Side-chain swaps in a nanobody designed against the anti-sigma F factor antagonist

The target was the anti-sigma F factor antagonist of an Acholeplasmataceae bacterium: MTLKVEMFIKRHILYTRLMGELDQNSVENLRIRISELIDKYQIRHLVLNFEKLDFMDSSGVGFIIGRYKRIRQDNGEVILCSLNDNIRRIVMLSGLAKICVIKMDEDEVNKYLGVV

The starting nanobody, numbered sequentially and not by an antibody scheme, was: QVQLVESGGGMVQPGGSLRLSCAASGFTSNIILMSWVRRAPGKGPEWVSTILAKNDRTSYADSVKGRFTISRDNAKNTLYLQMNSLKPEDTALYYCATLYYDSKKVRVHWGQGTQVTVSS

A model of the two together, with the target as the first chain:
Amino acid sequence: MTLKVEMFIKRHILYTRLMGELDQNSVENLRIRISELIDKYQIRHLVLNFEKLDFMDSSGVGFIIGRYKRIRQDNGEVILCSLNDNIRRIVMLSGLAKICVIKMDEDEVNKYLGVV
Amino acid sequence: QVQLVESGGGMVQPGGSLRLSCAASGFTSNIILMSWVRRAPGKGPEWVSTILAKNDRTSYADSVKGRFTISRDNAKNTLYLQMNSLKPEDTALYYCATLYYDSKKVRVHWGQGTQVTVSS
Repeated sequence: MTLKVEMFIKRHILYTRLMGELDQNSVENLRIRISELIDKYQIRHLVLNFEKLDFMDSSGVGFIIGRYKRIRQDNGEVILCSLNDNIRRIVMLSGLAKICVIKMDEDEVNKYLGVV
Repeated sequence: QVQLVESGGGMVQPGGSLRLSCAASGFTSNIILMSWVRRAPGKGPEWVSTILAKNDRTSYADSVKGRFTISRDNAKNTLYLQMNSLKPEDTALYYCATLYYDSKKVRVHWGQGTQVTVSS
């Protein structure tokens, strides 16, 4: 299994939709791509959409923590949305809910961030 | 048969220390993380600390950061929580939890808890 991503940018917000598996084999390339976009487009907020993510292990949790630290340097937020039951359990017990904003879906993220 | 047994709780004065243990058995190599969660009298569960299974990266709630240390000993299948500089606010029933994949489903297994009481 592999990771596929769909990315788009609105008003200095980077949206990344995750499909497949976020694990040891996929986190490094995703980190590099996101870092490049943050720098190029001066991204303030990172939105991660988990609707189609089938698997996440501890490497995926570490990736999210790393993105939080990067985004916080510019006083931004990492927003997690569309959590399925599996991912929700990981997010809640990993402590990610204490550092990331959690929203139901992208519509609720857009309302939160003031995006039409 | 998955089993988690907490121990090491007790009564201690403010400023004191305790070390909690959580002995685990019956788990496979599908563990994602292990955590400590506490429930104070009249309150809901509060996440305390987590250690990731793969790389031992740790995280802590702000209320315990710098005072508590989570660790594990894989040879003994045991999770630990070293609690220093204890405060009355730390009084709670402390549970260990293991999050793991059972096939494609994420499951949580909880211990029965160990009581920590911090008072003069």

All structures and binding effects here were computed, so experiments might show something different.

(1) The first trial combined S35V, L99V, D102E and K105R. Binder Ser35 had hydrogen-bonded to the backbone of target Leu93, and Leu99 had rested against target Arg89 and Ile90. Binder Asp102 had no steady partner, while Lys105 grazed target Asn86 and Arg89. Predicted affinity increased, and all four swaps were carried forward. Val99 now met target Leu93, which Val35 brushed, although the hydrogen bonds from binder positions 35 and 47 were lost. A more hydrophobic surround may have suited that leucine, but this trial could not apportion the credit.

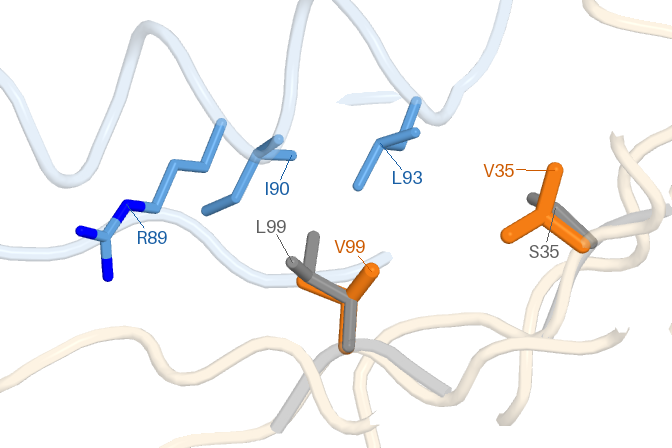
L99V and S35V near target Arg89, Ile90 and Leu93, with old side chains gray, new ones orange and target residues blue. Here and below, any dashes link polar atoms that lie close in one sampled model; the text goes by what most predictions agree on, which may be fewer bonds.

(2) A53S, Y101G, R105Y and V108A were made together. Binder Tyr101 had lain against target Phe55 and Met56, hydrogen-bonding to the latter's backbone, and Val108 against target Leu93. Ala53 and Arg105 had only skimmed target Ser58 and Asn86, respectively. The variant ranked far lower than the best design so far. All four new residues made only faint contact, and binder Ile32 shifted from target Ile90 to Phe55 and Ser58. Losing the tyrosine was a plausible cause, though not isolated here.

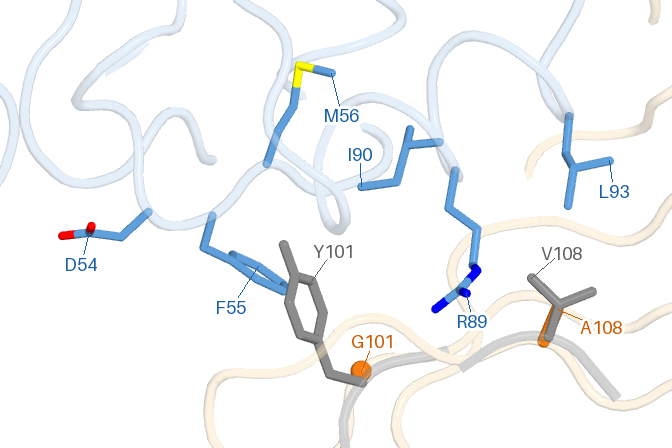
Y101G and V108A beside target Phe55, Met56, Arg89 and Leu93.

(3) T50Q replaced a CDR2 threonine that hydrogen-bonded to the backbone of target Leu93 and sat against Ser94. Predicted binding was much weaker. Gln50 still met target Ser94 but made no hydrogen bond, and binder Leu33 lost contact with target Leu93. Glutamine was probably too long to present its polar end to such a close stretch of backbone.

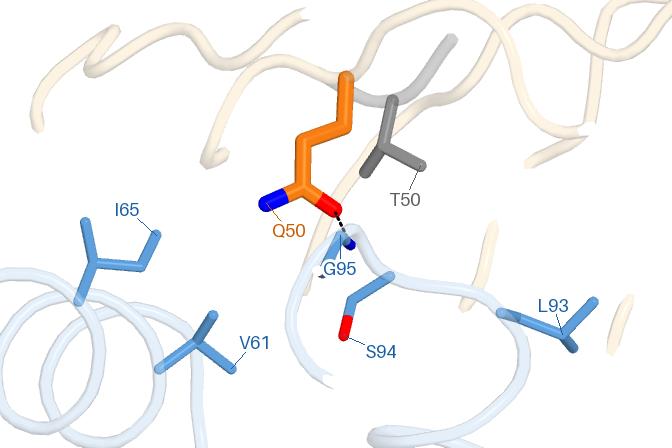
T50Q next to target Leu93, Ser94 and Gly95.

(4) K54G removed a CDR2 side chain that hydrogen-bonded to target Gln24. The variant scored above the best design so far and replaced it. Gly54 had no steady target contact, and binder Arg105 came near the like-charged target Arg89, so the contacts did not explain the gain. Glycine may have let the loop adopt a more comfortable backbone shape.

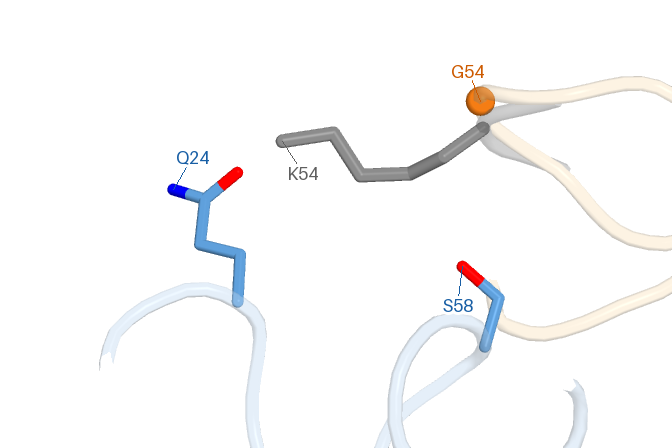
K54G with target Gln24 and Ser58.

(5) T50S took a methyl group from the binder threonine that engaged target Ser94 and the Leu93 backbone. Predicted affinity was essentially unchanged, and threonine stayed. Ser50 preserved both interactions, while binder Trp47 regained its hydrogen bond to target Leu93. The short reach of the hydroxyl appeared to matter more than the methyl.

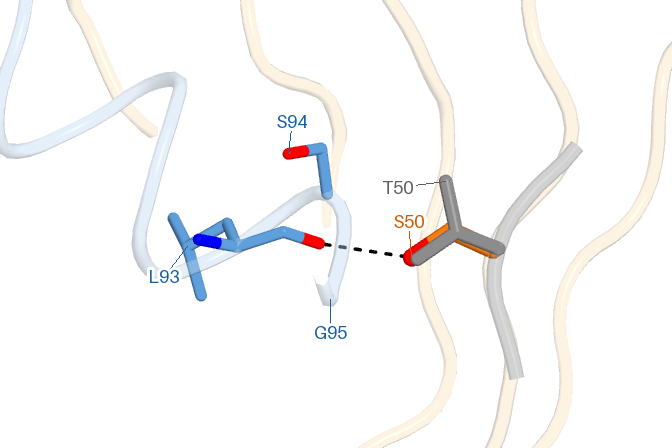
T50S beside target Leu93, Ser94 and Gly95.

(6) V108I enlarged a CDR3 valine that leaned on target Leu93. The predicted effect was negative. Ile108 reached target Arg89 as well as Leu93, and binder Ser59 gained a hydrogen bond to the target Ser94 backbone. Target Lys98 formed a salt bridge with binder Asp62 but also neared binder Lys65. The extra bulk may have nudged the nanobody into a less favorable position despite the added contacts.

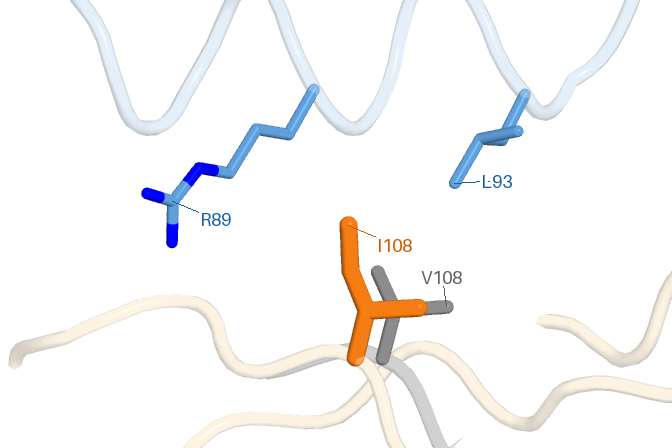
V108I against target Arg89 and Leu93.

(7) L52V shortened the CDR2 leucine that rested on target Val61. This design ranked lower. Val52 kept that contact and added target Ser58, while binder Leu33 reached target Ile90. Valine branches closer to the backbone than leucine and perhaps filled the space over target Val61 less well.

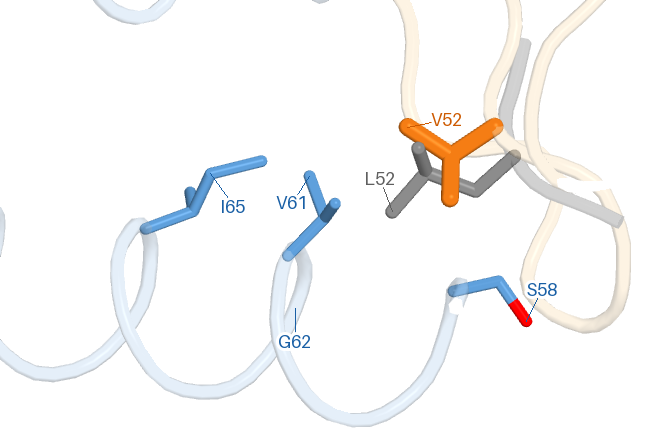
L52V among target Ser58, Val61, Gly62 and Ile65.

(8) I32P, L52V, S59Y and R105N came as a set. Binder Ile32 had contacted target Asp57 and Ile90, and Leu52 target Val61. Binder Ser59 had grazed target Ile65 and Ser94, and Arg105 had lain near target Arg89. Predicted affinity decreased sharply. Pro32 had no steady contact, Val52 moved to target Ser58 and Gly62, and Asn105 brushed target Asn86. Tyr59 spread over target Ile65, Ser94 and Gly95, but binder Leu33 and Thr50 lost their hold on target Leu93. L52V had been unfavorable alone, and the other swaps probably added to its cost.

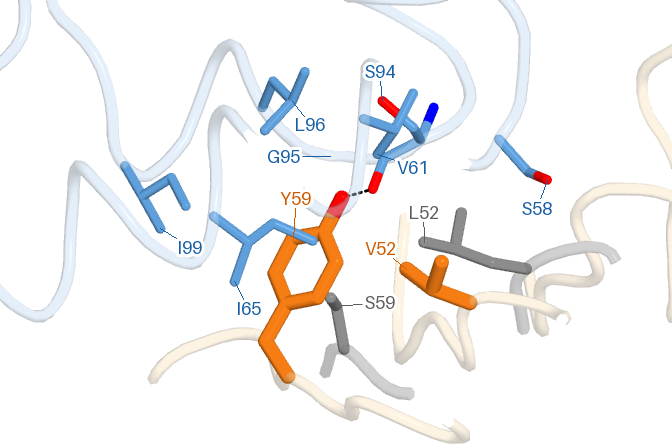
S59Y and L52V with target Ser58, Val61, Ile65, Ser94 and Gly95.

(9) This trial joined I32T, S59R, V99P and Y101R. Binder Ile32 had met target Asp57 and Ile90, Ser59 had skimmed target Ile65 and Ser94, and Val99 had touched target Leu93. Binder Tyr101 had engaged target Phe55, Ile90 and the Met56 backbone. The combination scored far below the best design so far. Arg101 stayed on target Phe55 and formed a salt bridge with Glu21, but lacked the backbone hydrogen bond. Pro99 still met target Leu93, whereas Thr32 and Arg59 made only glancing contact. The salt bridge apparently could not offset the losses, though no single swap could be blamed.

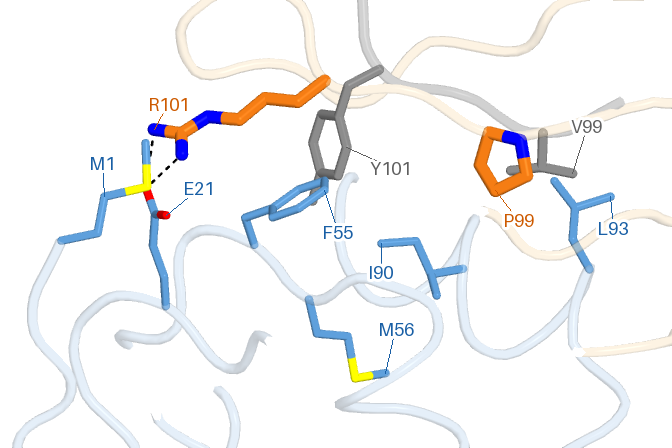
Y101R and V99P near target Glu21, Phe55, Met56 and Leu93.

(10) Y101V changed only the CDR3 tyrosine, which contacted target Phe55 and Ile90 and hydrogen-bonded to the Met56 backbone. Predicted binding was far weaker. Val101 retained just target Phe55, and the backbone hydrogen bonds from binder Lys104 and Val106 to target Asn86 disappeared. This suggested that the tyrosine, with a ring for packing and a hydroxyl at its tip, also steadied the rest of its loop.

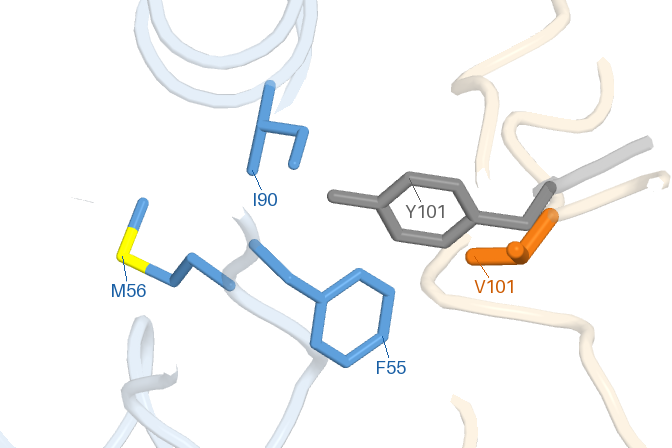
Y101V beside target Phe55, Met56 and Ile90.

(11) T50D put an acid in place of the binder threonine that touched target Ser94 and bonded to the Leu93 backbone. The design ranked about level and was not adopted. Asp50 remained against target Ser94 and hydrogen-bonded to the Gly95 backbone instead, while binder Leu33 lost its packing. Taken with the serine and glutamine results, this implied that a short polar residue sufficed if it could bond somewhere along this backbone.

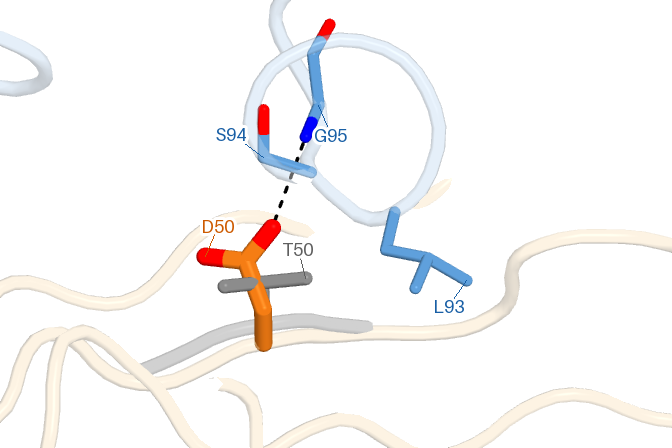
T50D with target Leu93, Ser94 and Gly95.

(12) A53Y placed a large ring where a CDR2 alanine had lightly touched target Ser58. The predicted effect was neutral, so alanine was retained. Tyr53 hydrogen-bonded to target Ser58 through its own backbone. The ring itself found no steady partner, which probably explained why the added size mattered little.

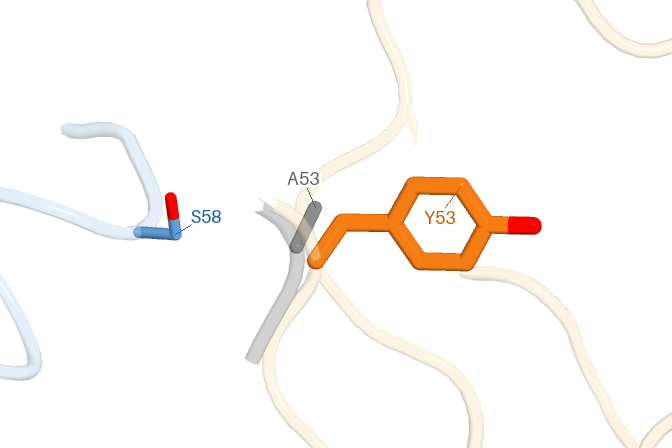
A53Y next to target Ser58.

(13) R57E reversed the charge of a CDR2 arginine that hydrogen-bonded to the backbone of target Gly62 and lay along Ile65. Predicted binding was stronger, and the swap was carried forward. Glu57 kept the contact with target Ile65 without the hydrogen bond, and binder Arg105 no longer sat close to target Arg89. An acid may have been better suited to the nearby target Lys69, although no salt bridge was seen.

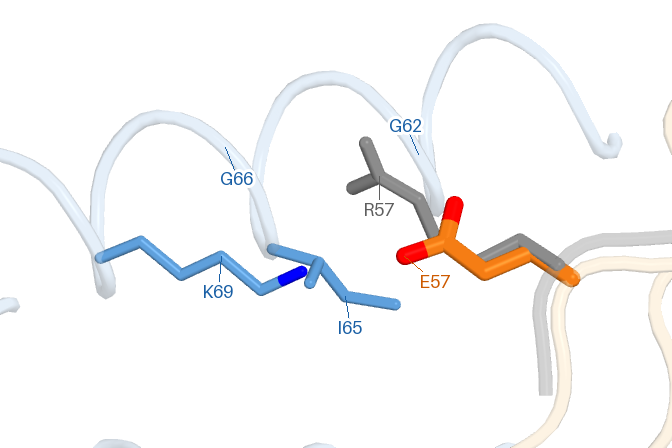
R57E near target Gly62, Ile65 and Lys69.

(14) V99W introduced tryptophan where a CDR3 valine rested on target Leu93. The variant ranked far lower than the best design so far. It could not be placed reliably on the target, so its contacts were unknown. The indole ring was most likely too large for the space beside that leucine.

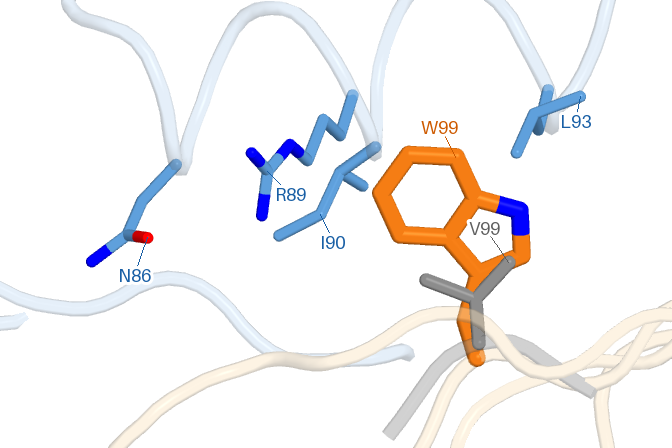
V99W laid onto the earlier design's pose, with target Asn86, Arg89, Ile90 and Leu93.

(15) L52F exchanged the binder leucine on target Val61 for an aromatic residue. A large decrease in predicted affinity followed. Phe52 touched target Val61, Ile65 and Ser94, but binder Trp110 came away from target Leu93. The ring may have wedged the surfaces into a poorer overall fit even as it broadened its own contact.

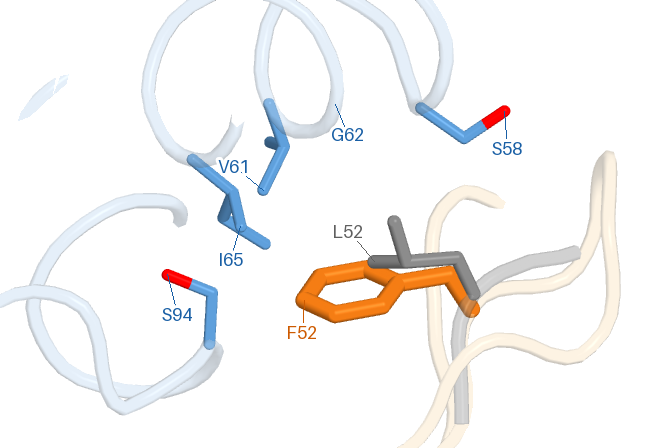
L52F among target Val61, Ile65 and Ser94.

(16) R105N removed the charge from a CDR3 residue that only brushed target Asn86. Predicted binding was about as strong as before, and arginine remained. Asn105 made the same faint contact, consistent with a side chain that contributed little to the interface.

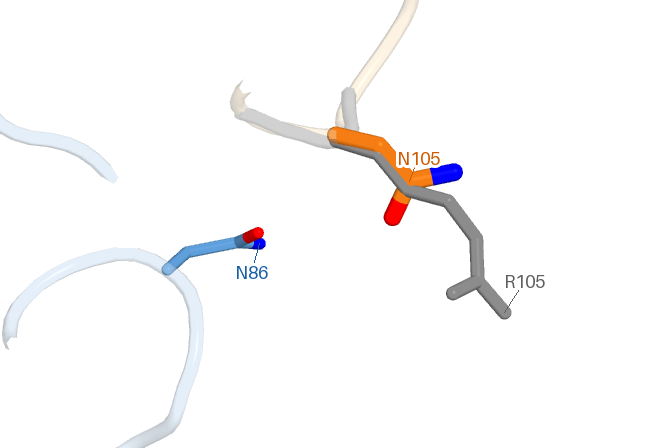
R105N beside target Asn86.

(17) V99L restored the starting leucine in place of the binder valine on target Leu93. It scored below the best design so far. Leu99 contacted target Ile90 as well as Leu93, so, as with tryptophan, crowding seemed the likely difficulty. By isolating one swap from the first trial, this reversal suggested that L99V had contributed to that gain.

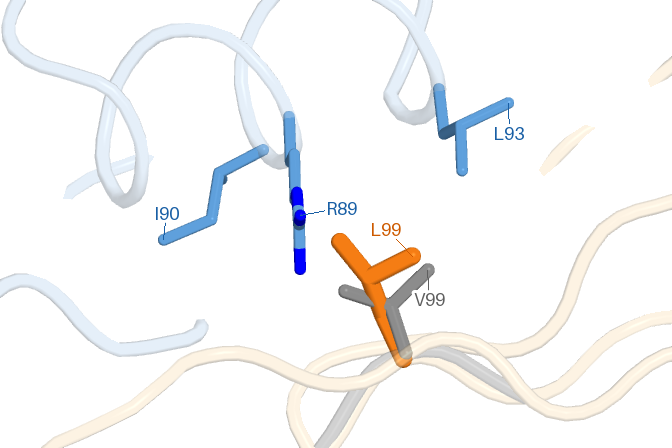
V99L against target Arg89, Ile90 and Leu93.

(18) L52G deleted the binder side chain that covered target Val61. The predicted effect was strongly negative. Gly52 merely grazed target Ser58, and the hydrophobic contact was gone. Since valine and phenylalanine had also ranked lower, the site appeared to require leucine's particular size and shape.

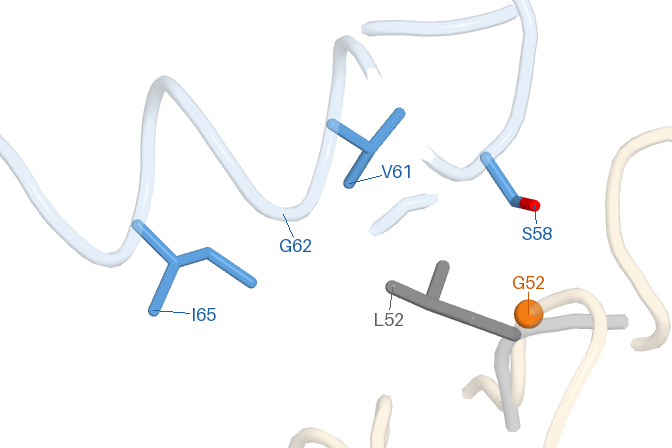
L52G with target Ser58, Val61, Gly62 and Ile65.

(19) L33Y replaced a CDR1 leucine lying against target Leu93 and Ser94. Predicted affinity hardly moved, and leucine was kept. Tyr33 held both contacts, added target Ile90, and hydrogen-bonded to the target backbone at Ile90 and Ser94. Meanwhile binder Thr50 shifted its hydrogen bond from target Leu93 to Ser94, and binder Arg105 again approached target Arg89. The gains and rearrangements may have cancelled out.

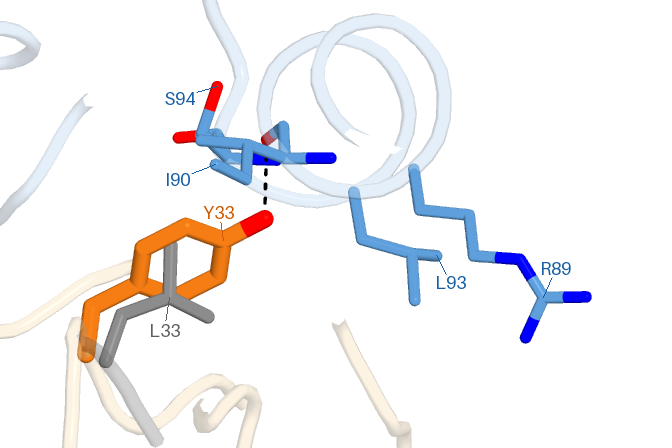
L33Y near target Arg89, Ile90, Leu93 and Ser94.

The best design overall came from trial 13 and carried S35V, K54G, R57E, L99V, D102E and K105R. It ranked far higher than the starting nanobody, and its interface was predicted with confidence.

Its sequence was: QVQLVESGGGMVQPGGSLRLSCAASGFTSNIILMVWVRRAPGKGPEWVSTILAGNDETSYADSVKGRFTISRDNAKNTLYLQMNSLKPEDTALYYCATVYYESKRVRVHWGQGTQVTVSS

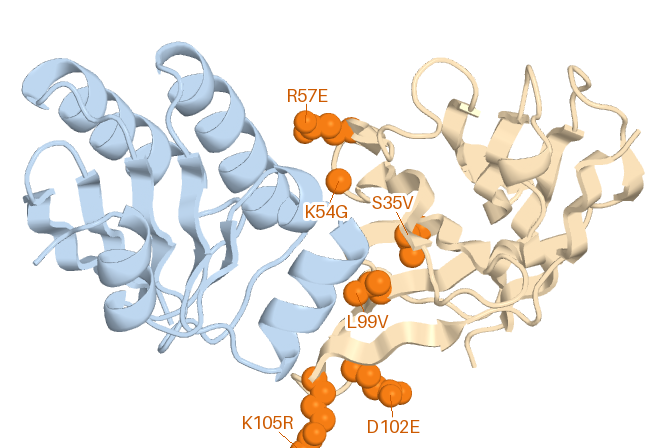
The whole final complex, with the target pale blue, the binder pale orange and side chains that differ from the start as orange spheres.

The predictions favored a binder that enclosed target Leu93 in closely fitted hydrophobic side chains, here Leu33, Val99, Val108 and Trp110, while binder Trp47 covered target Ser94, Gly95 and Lys98. Valine was preferred to larger residues at binder positions 99 and 108, whereas position 33 also accepted tyrosine. Binder position 50 called for a short polar residue able to bond to the target backbone, with threonine, serine and aspartate serving about equally. On the helix bearing target Val61 and Ile65, the preferred partners were leucine at binder position 52 and glutamate over arginine at 57, with glycine over lysine at 54. Binder Tyr101 appeared to anchor CDR3 at target Phe55 and Met56, supporting the backbone bonds from binder Lys104 and Val106 to target Asn86. Binder Ile32 contacted target Asp57 and Ile90 but was never changed alone, and binder positions 53 and 105 tolerated the single swaps tried.

The changes to avoid in the binder, according to the predictions, were replacing Tyr101 with a small residue, resizing Leu52 in either direction, lengthening position 50 to glutamine, and adding bulk at 99 or 108. Larger side chains repeatedly touched more of the target without ranking higher, so fit appeared to matter more than the extent of contact.